# Tuning a helical minibinder against a GatB/YqeY domain

The target, a GatB/YqeY domain-containing protein from a Chloroflexia bacterium: MSNQTRGTGTIAARLTEDMKEAMRSGDTVSRDTLRYLLAGLKNATIANGGTLDEDGERASLSRQAKQFRQSIEQFEAAGRDDLAGREKGQLQVLERYLPAGIDDDALRTLVTAVADEVGATGPKDMKSVMPVALERAGEGADGRRVNAIVREILAARS

The starting binder, 64 residues long: DEEIERAARRFKARLSGMSSFEARRYLNEAAASLYARRKAMGEPPPDVESLREELLEALARLLR

The two are predicted to dock like this:
């Protein structure tokens, strides 16, 4: 029947299977977080006119991850590390389903290639490198990570 | 913004009785309500995400 909610190859199917495993293992934090994320994907599907492919599911989860990071920032700034800590634990669960972020070595390789392409020779070339590096890193790295790596690579060339 | 501040005070008043998931849902729904109210009043409002950020920032100020 076409009612399978566990089809392989979709993020919703992965979340469903992992939620069931969390139930079996007694991992209530993961279970409850995954249930919440599934509800979010369902709502995003409805908002998109009733269909959502895997890229759309990933975009929905990435948007949710940004919201968790905003909450963490605000709660830490307010001195509420208890609230920030809850958000961090939930974000860790969510991040398992985002595309593997570019690790630092891969990001250094990417930035090095960009710097070579634009002829960058040092920190003065930040304006030439940053936009291209951000575009190529896409959702694989946040802008702070990209900035730090670009600064590192350009400083090594001066 | 007085409307954002009132919403943040209501949120703060309920926060201790909420799970983290309930608080997140409340925040999202409150932002959507602010958006809908401003749109109905004929103002071209910021998008829902911008209102959500403003509401979260206002809440954080109240929690300090």
């Amino acid at each position: 029947m076409s009612n399978q909610t566990r089809g392989t190859g979709t993020i919703a199917a992965r979340l469903t299977e992992d939620m069931k495993e969390a139930m079996r293992s007694g991992d209530t934090v993961s279970r409850d977080t995954l249930r919440y994320l599934l509800a979010g994907l369902k709502n995003a599907t409805i908002a998109n006119g009733g269909t959502l492919d895997e890229d759309g599911e990933r975009a929905s989860l990435s948007r949710q991850a940004k919201q968790f990071r905003q909450s963490i920032e605000q709660f830490e700034a307010a001195g509420r590390d208890d609230l920030a800590g809850r958000e961090k634990g939930q974000l860790q669960v969510l991040e398992r389903y985002l595309p593997a972020g570019i690790d630092d070595d891969a990001l250094r390789t990417l930035v090095t290639a960009v710097a070579d392409e634009v002829g960058a020779t040092g920190p003065k070339d930040m304006k030439s490198v940053m936009p291209v590096a951000l575009e190529r890193a896409g959702e694989g790295a946040d802008g702070r990570r990209v900035n730090a790596i670009v600064r590192e690579i350009l400083a090594a060339r001066s | 913004d007085e409307e954002i501040e009132r919403a943040a005070r209501r949120f703060k008043a309920r926060l201790s009785g909420m799970s983290s998931f309930e608080a997140r849902r409340y925040l999202n729904e409150a932002a959507a309500s602010l958006y809908a109210r401003r749109k109905a009043m004929g103002e071209p409002p910021p998008d829902v995400e911008s209102l959500r950020e403003e509401l979260l920032e206002a809440l954080a100020r109240l929690l300090r």

The site is a largely helical surface where the target's aromatic Tyr36, Phe68 and Phe75 lie among polar residues such as Gln67, Gln70, Gln74 and Gln90. The binder meets it mainly with helices 2 and 3.

All structures and binding outcomes here are computed, and none comes from an experiment. Each variant is compared with the parent sequence, the best design up to that point. Mutations are always in the binder.

## The rim of the interface

Problem: What does Leu15Asn, in helix 1, do to the design?

Solution: Predicted affinity falls sharply. Leu15 only grazes target Leu83, yet with asparagine no reliable complex emerges. So light a contact hardly explains the loss; the leucine may also support the binder's own fold, a job that suits a polar amide poorly.

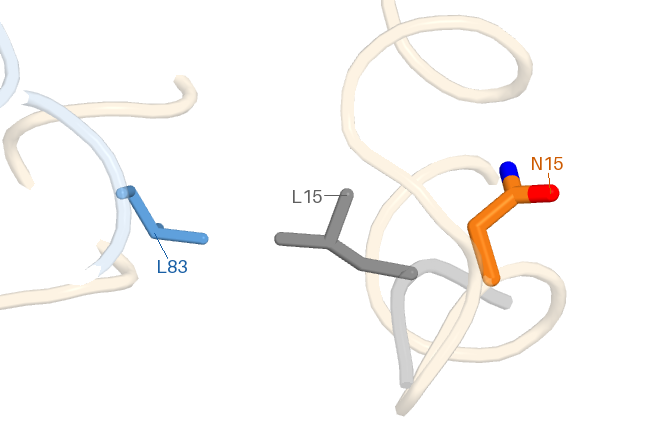
Leu15Asn overlaid on the parent's pose near target Leu83, with the old side chain gray, the new one orange and target residues blue. These views use one predicted model apiece and draw its polar contacts as dashes; a bond that most other predictions lack is treated as absent in the text.

Problem: How does Leu63Trp, at the end of helix 3, fare?

Solution: It underperforms badly in silico. Leu63 rests against target Phe75, while the tryptophan variant has no dependable binding mode. This spot probably suits a hydrophobic side chain of moderate size.

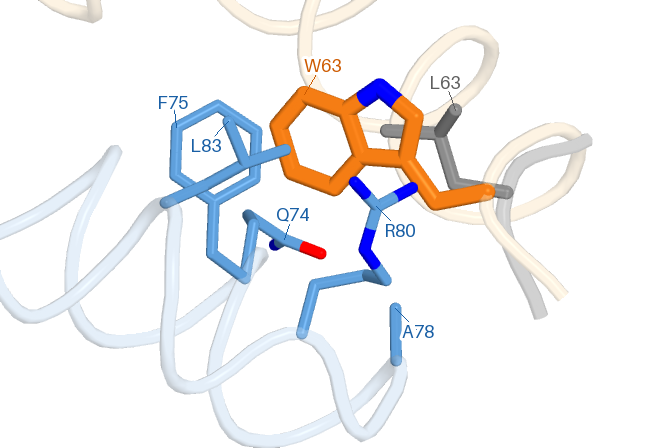
Leu63Trp overlaid on the parent's pose, with target Phe75, Ala78 and Arg80.

Problem: Does Glu53Asp, which shortens an acid in helix 3, matter?

Solution: It brings a large predicted loss. Glu53 just brushes target Gln70, and the variant cannot be placed with confidence. The contact explains little, but aspartate is a poorer helix former and may unsettle helix 3.

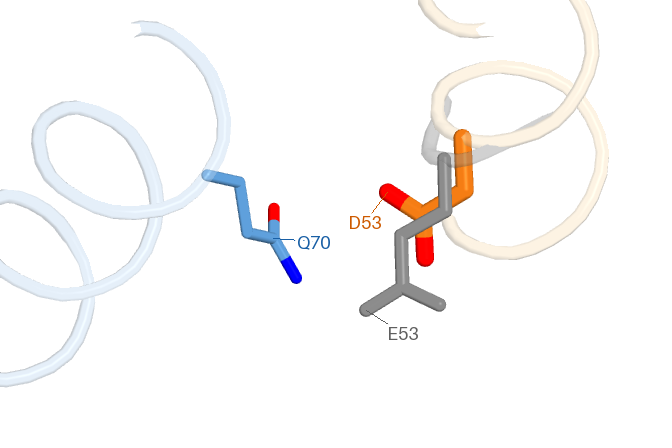
Glu53Asp beside target Gln70.

Problem: What follows from Arg64Asn, at the binder's C-terminus?

Solution: The mutation is predicted to diminish binding greatly. Arg64 lies against target Ala78, whereas the variant's placement is uncertain. Asparagine may be too short to supply the same packing surface.

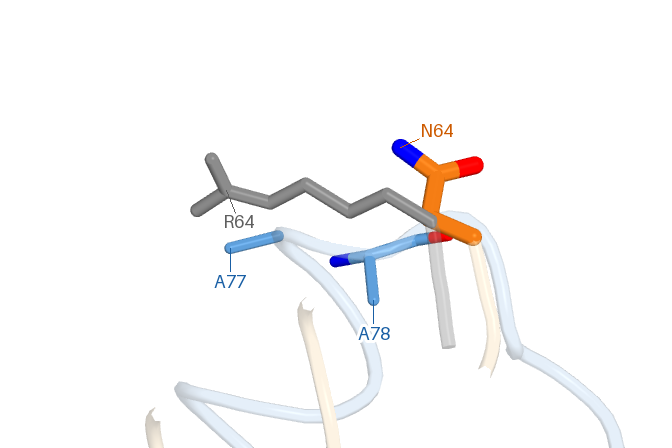
Arg64Asn near target Ala77 and Ala78.

## Facing target Gln67 and Gln90

Problem: What is the effect of Arg52Thr, midway along helix 3?

Solution: Predicted affinity drops steeply. Arg52 packs against target Gln67, and threonine yields no convincing complex. A short, branched side chain probably cannot match arginine's reach.

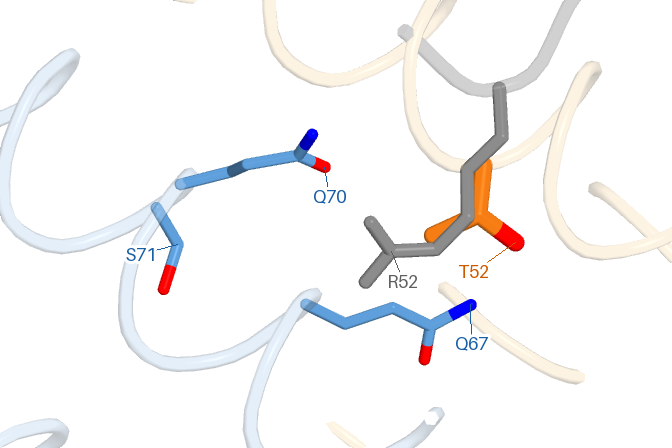
Arg52Thr with target Gln67, Gln70 and Ser71.

Problem: How does Ser20Val, early in helix 2, compare with the parent sequence?

Solution: The result is a large predicted loss. Ser20 hydrogen-bonds to target Gln90, and the valine variant finds no reliable orientation. Valine cannot form that side-chain bond, and its extra bulk may fit poorly in this polar corner.

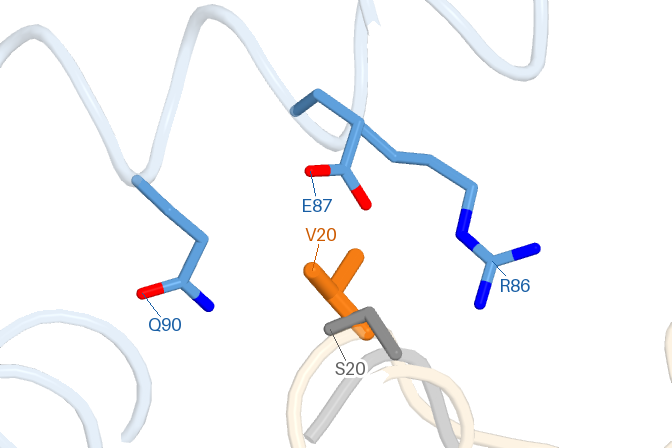
Ser20Val with target Arg86, Glu87 and Gln90.

Problem: What happens with an aromatic ring in helix 3, through Arg52Tyr?

Solution: This variant underperforms in silico. Tyrosine packs against target Gln67 as arginine does, and hydrogen bonds appear from binder Arg24 to target Ser71 and from binder Asn28 to target Gln67. However, binder Glu49 loses its hydrogen bond to Gln67. The rigid ring may disturb a polar arrangement that flexible arginine supports.

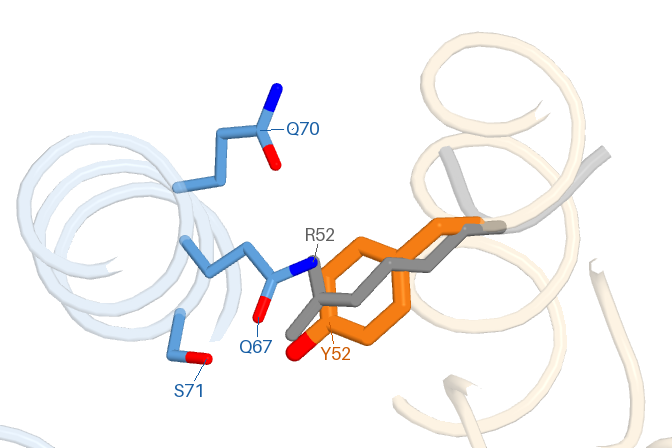
Arg52Tyr with target Gln67, Gln70 and Ser71.

## Around target Tyr36 and Phe75

Problem: What does the charge reversal Arg25Glu do in helix 2?

Solution: It is predicted to boost binding. Arg25 has no lasting contact with the target, whereas Glu25 packs against target Tyr36 and hydrogen-bonds to it. A carboxylate is a good acceptor for a tyrosine hydroxyl, which plausibly contributes. This variant becomes the parent sequence.

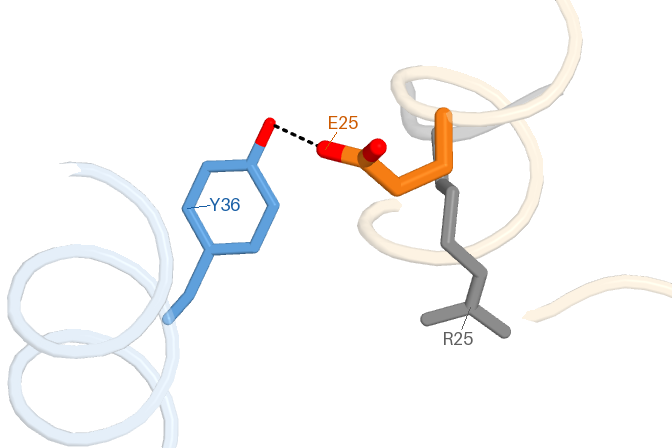
Arg25Glu beside target Tyr36.

Problem: How does Arg24Lys/Glu49Thr/Leu56Gln, spanning helices 2 and 3, perform?

Solution: Predicted affinity falls a long way, and no trustworthy complex remains. In the parent sequence, Arg24 packs against target Tyr36 and Phe68 and forms a salt bridge with Glu87. Glu49 hydrogen-bonds to target Gln67, and Leu56 nestles among target Gln70, Ser71, Gln74 and Phe75. Shortening position 49 or making position 56 polar could be costly, but the three effects cannot be separated.

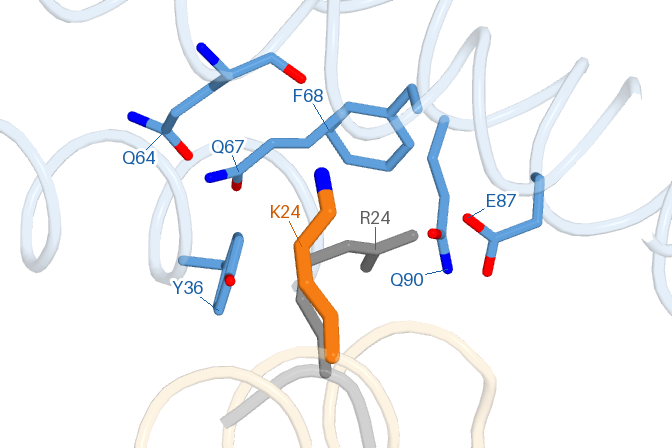
Arg24Lys overlaid on the parent's pose, with target Tyr36, Phe68 and Glu87.

Problem: And how does Ala23Ile/Arg24Gln/Glu53Leu, on the same two helices, perform?

Solution: It outperforms the parent sequence in silico. Ile23 reaches target Phe75, where Ala23 has no steady contact. Gln24 keeps the packing against target Tyr36 and Phe68, and replaces the salt bridge with hydrogen bonds to target Ser71 and Glu87. Leu53 settles against target Gln70, which Glu53 only skims.

Elsewhere, binder Leu15 now packs against target Leu83, the backbone of binder Met18 hydrogen-bonds to target Arg86, and binder Ser20 switches its hydrogen bond from target Gln90 to Glu87. Hydrogen bonds from binder Glu25 to target Tyr36 and from binder Arg52 to target Gln70 disappear. Added nonpolar packing and an amide that both donates and accepts hydrogen bonds may outweigh those losses, though no mutation can take sole credit. All three are carried forward.

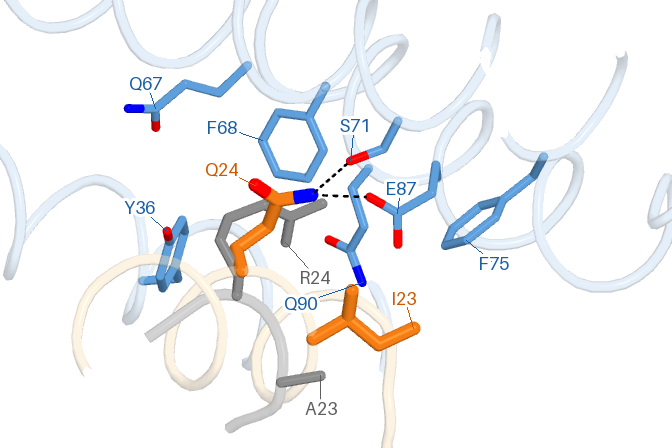
Arg24Gln and Ala23Ile with target Tyr36, Phe68, Ser71, Phe75 and Glu87.

Problem: What comes of Gln24Leu/Leu56Ser/Leu59Met, at the center of the interface?

Solution: The combination is predicted to diminish binding severely, and its placement is unreliable. Leucine cannot make Gln24's hydrogen bonds to target Ser71 and Glu87. Serine offers little of Leu56's nonpolar surface, and methionine replaces a leucine that touches target Phe75. Any of these could be responsible.

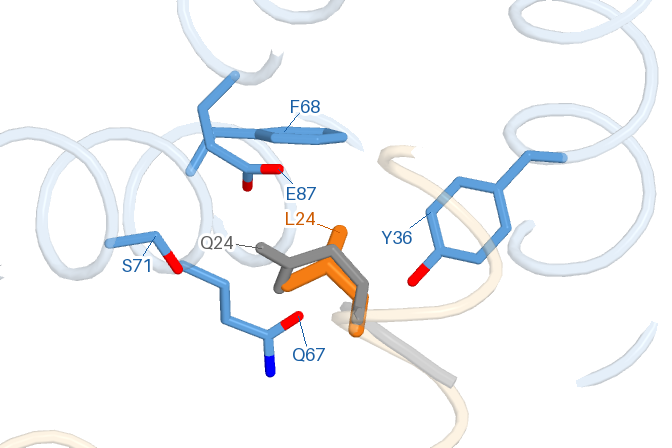
Gln24Leu overlaid on the parent's pose, with target Tyr36, Phe68, Ser71 and Glu87.

Problem: What does Ser20Asp/Phe21Gly/Leu63Arg do, in helices 2 and 3?

Solution: It produces a large predicted loss, with no well-defined complex. Ser20 hydrogen-bonds to target Glu87, which would likely repel an aspartate. Glycine removes the ring that lies against target Asp32 and Tyr36. Leu63 packs against target Phe75 and Arg80, so arginine there would bring like charges together. Each explanation is plausible, but none is isolated.

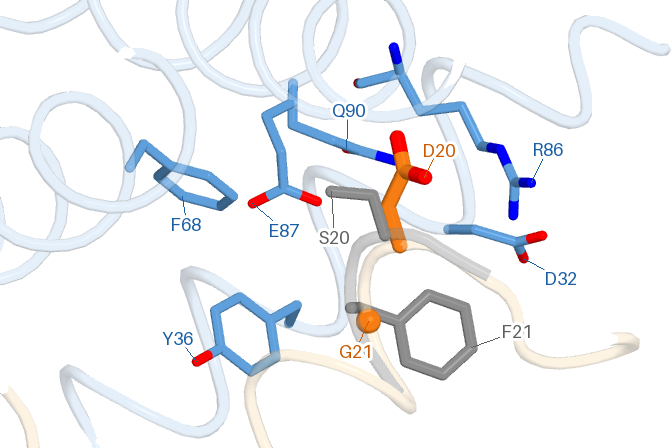
Ser20Asp and Phe21Gly overlaid on the parent's pose, with target Asp32, Tyr36, Glu87 and Gln90.

Problem: What if Phe21Leu exchanges an aromatic side chain in helix 2 for an aliphatic one?

Solution: Predicted affinity rises. Leu21 keeps phenylalanine's contacts with target Asp32 and Tyr36 and also meets Phe68 and Gln90. Binder Glu57 gains packing against target Gln74, while binder Leu15 and Leu59 lose theirs against target Leu83 and Phe75, respectively. The smaller side chain probably seats more snugly. This variant is the new parent sequence.

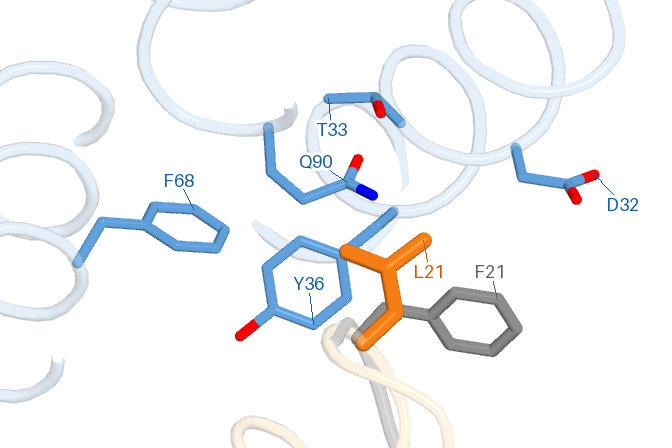
Phe21Leu with target Asp32, Tyr36, Phe68 and Gln90.

## The flanks of the binding face

Problem: How does Arg52His, in helix 3, fare?

Solution: It gives a predicted loss. Histidine still packs against target Gln67, but binder Glu49's hydrogen bond to Gln67 disappears, just as with tyrosine. Arginine's length and positive charge may help hold Glu49 in place, which would also fit the threonine result.

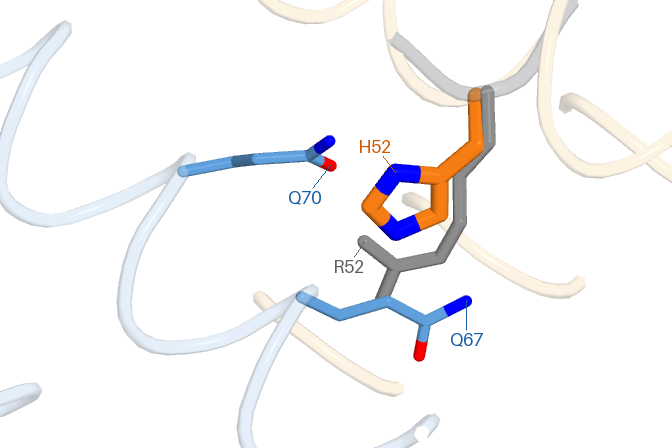
Arg52His with target Gln67 and Gln70.

Problem: Does Glu22Asp, shortening an acid in helix 2, make a difference?

Solution: Predicted affinity is essentially unchanged. Neither side chain keeps a contact with the target, which probably explains the tolerance. Binder Leu59 regains its packing against target Phe75 without evident benefit, and the parent sequence stays.

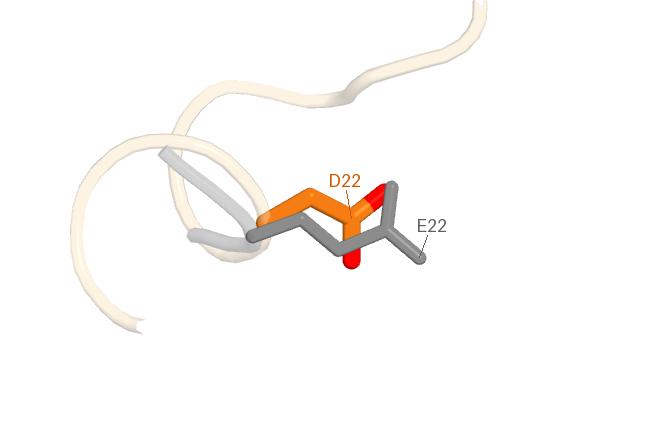
Glu22Asp, with no target residue close enough to be drawn.

Problem: What does Leu15Ile do in helix 1?

Solution: It performs about level with the parent sequence in silico and is not kept. Leu15 only skims target Leu83, whereas Ile15 packs against target Phe75; meanwhile binder Leu63 loses contact with target Arg80. Taken with the asparagine result, this suggests that hydrophobic character matters more here than exact shape.

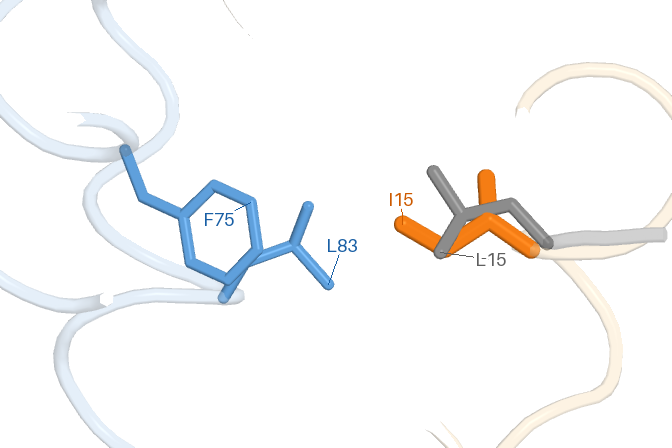
Leu15Ile with target Phe75 and Leu83.

## The whole interface

The best design carries Phe21Leu/Ala23Ile/Arg24Gln/Arg25Glu/Glu53Leu. It far outperforms the starting binder in silico, and its interface is modelled with confidence.

Its sequence: DEEIERAARRFKARLSGMSSLEIQEYLNEAAASLYARRKAMGEPPPDVESLRLELLEALARLLR

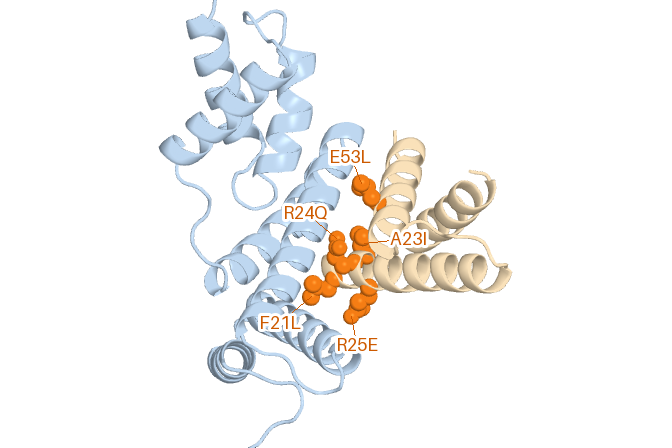
The final complex, with the target pale blue, the binder pale orange and side chains that differ from the start as orange spheres.

On helix 2, the predictions favor leucine over phenylalanine at binder position 21, against target Tyr36 and Phe68, and glutamate over arginine at 25, beside Tyr36. Small, polar Ser20 and Gln24 hydrogen-bond to target Glu87, with Gln24 also reaching Ser71.

Around target Phe75, they favor medium-sized aliphatic side chains: binder Ile23, Leu56 and Leu63, with Leu53 nearby on target Gln70. The evidence for positions 23, 24, 53 and 56 comes largely from combined mutations. Target Gln67 appears best served by the long, charged binder pair Glu49 and Arg52, and target Ala78 by binder Arg64. Binder position 15 takes leucine or isoleucine, and position 22 either acid.

The predictions argue against asparagine at binder positions 15 and 64, valine at 20, threonine, tyrosine or histidine at 52, aspartate at 53 and tryptophan at 63. Less certainly, they discourage stripping the side chain from position 21 or making position 56 polar.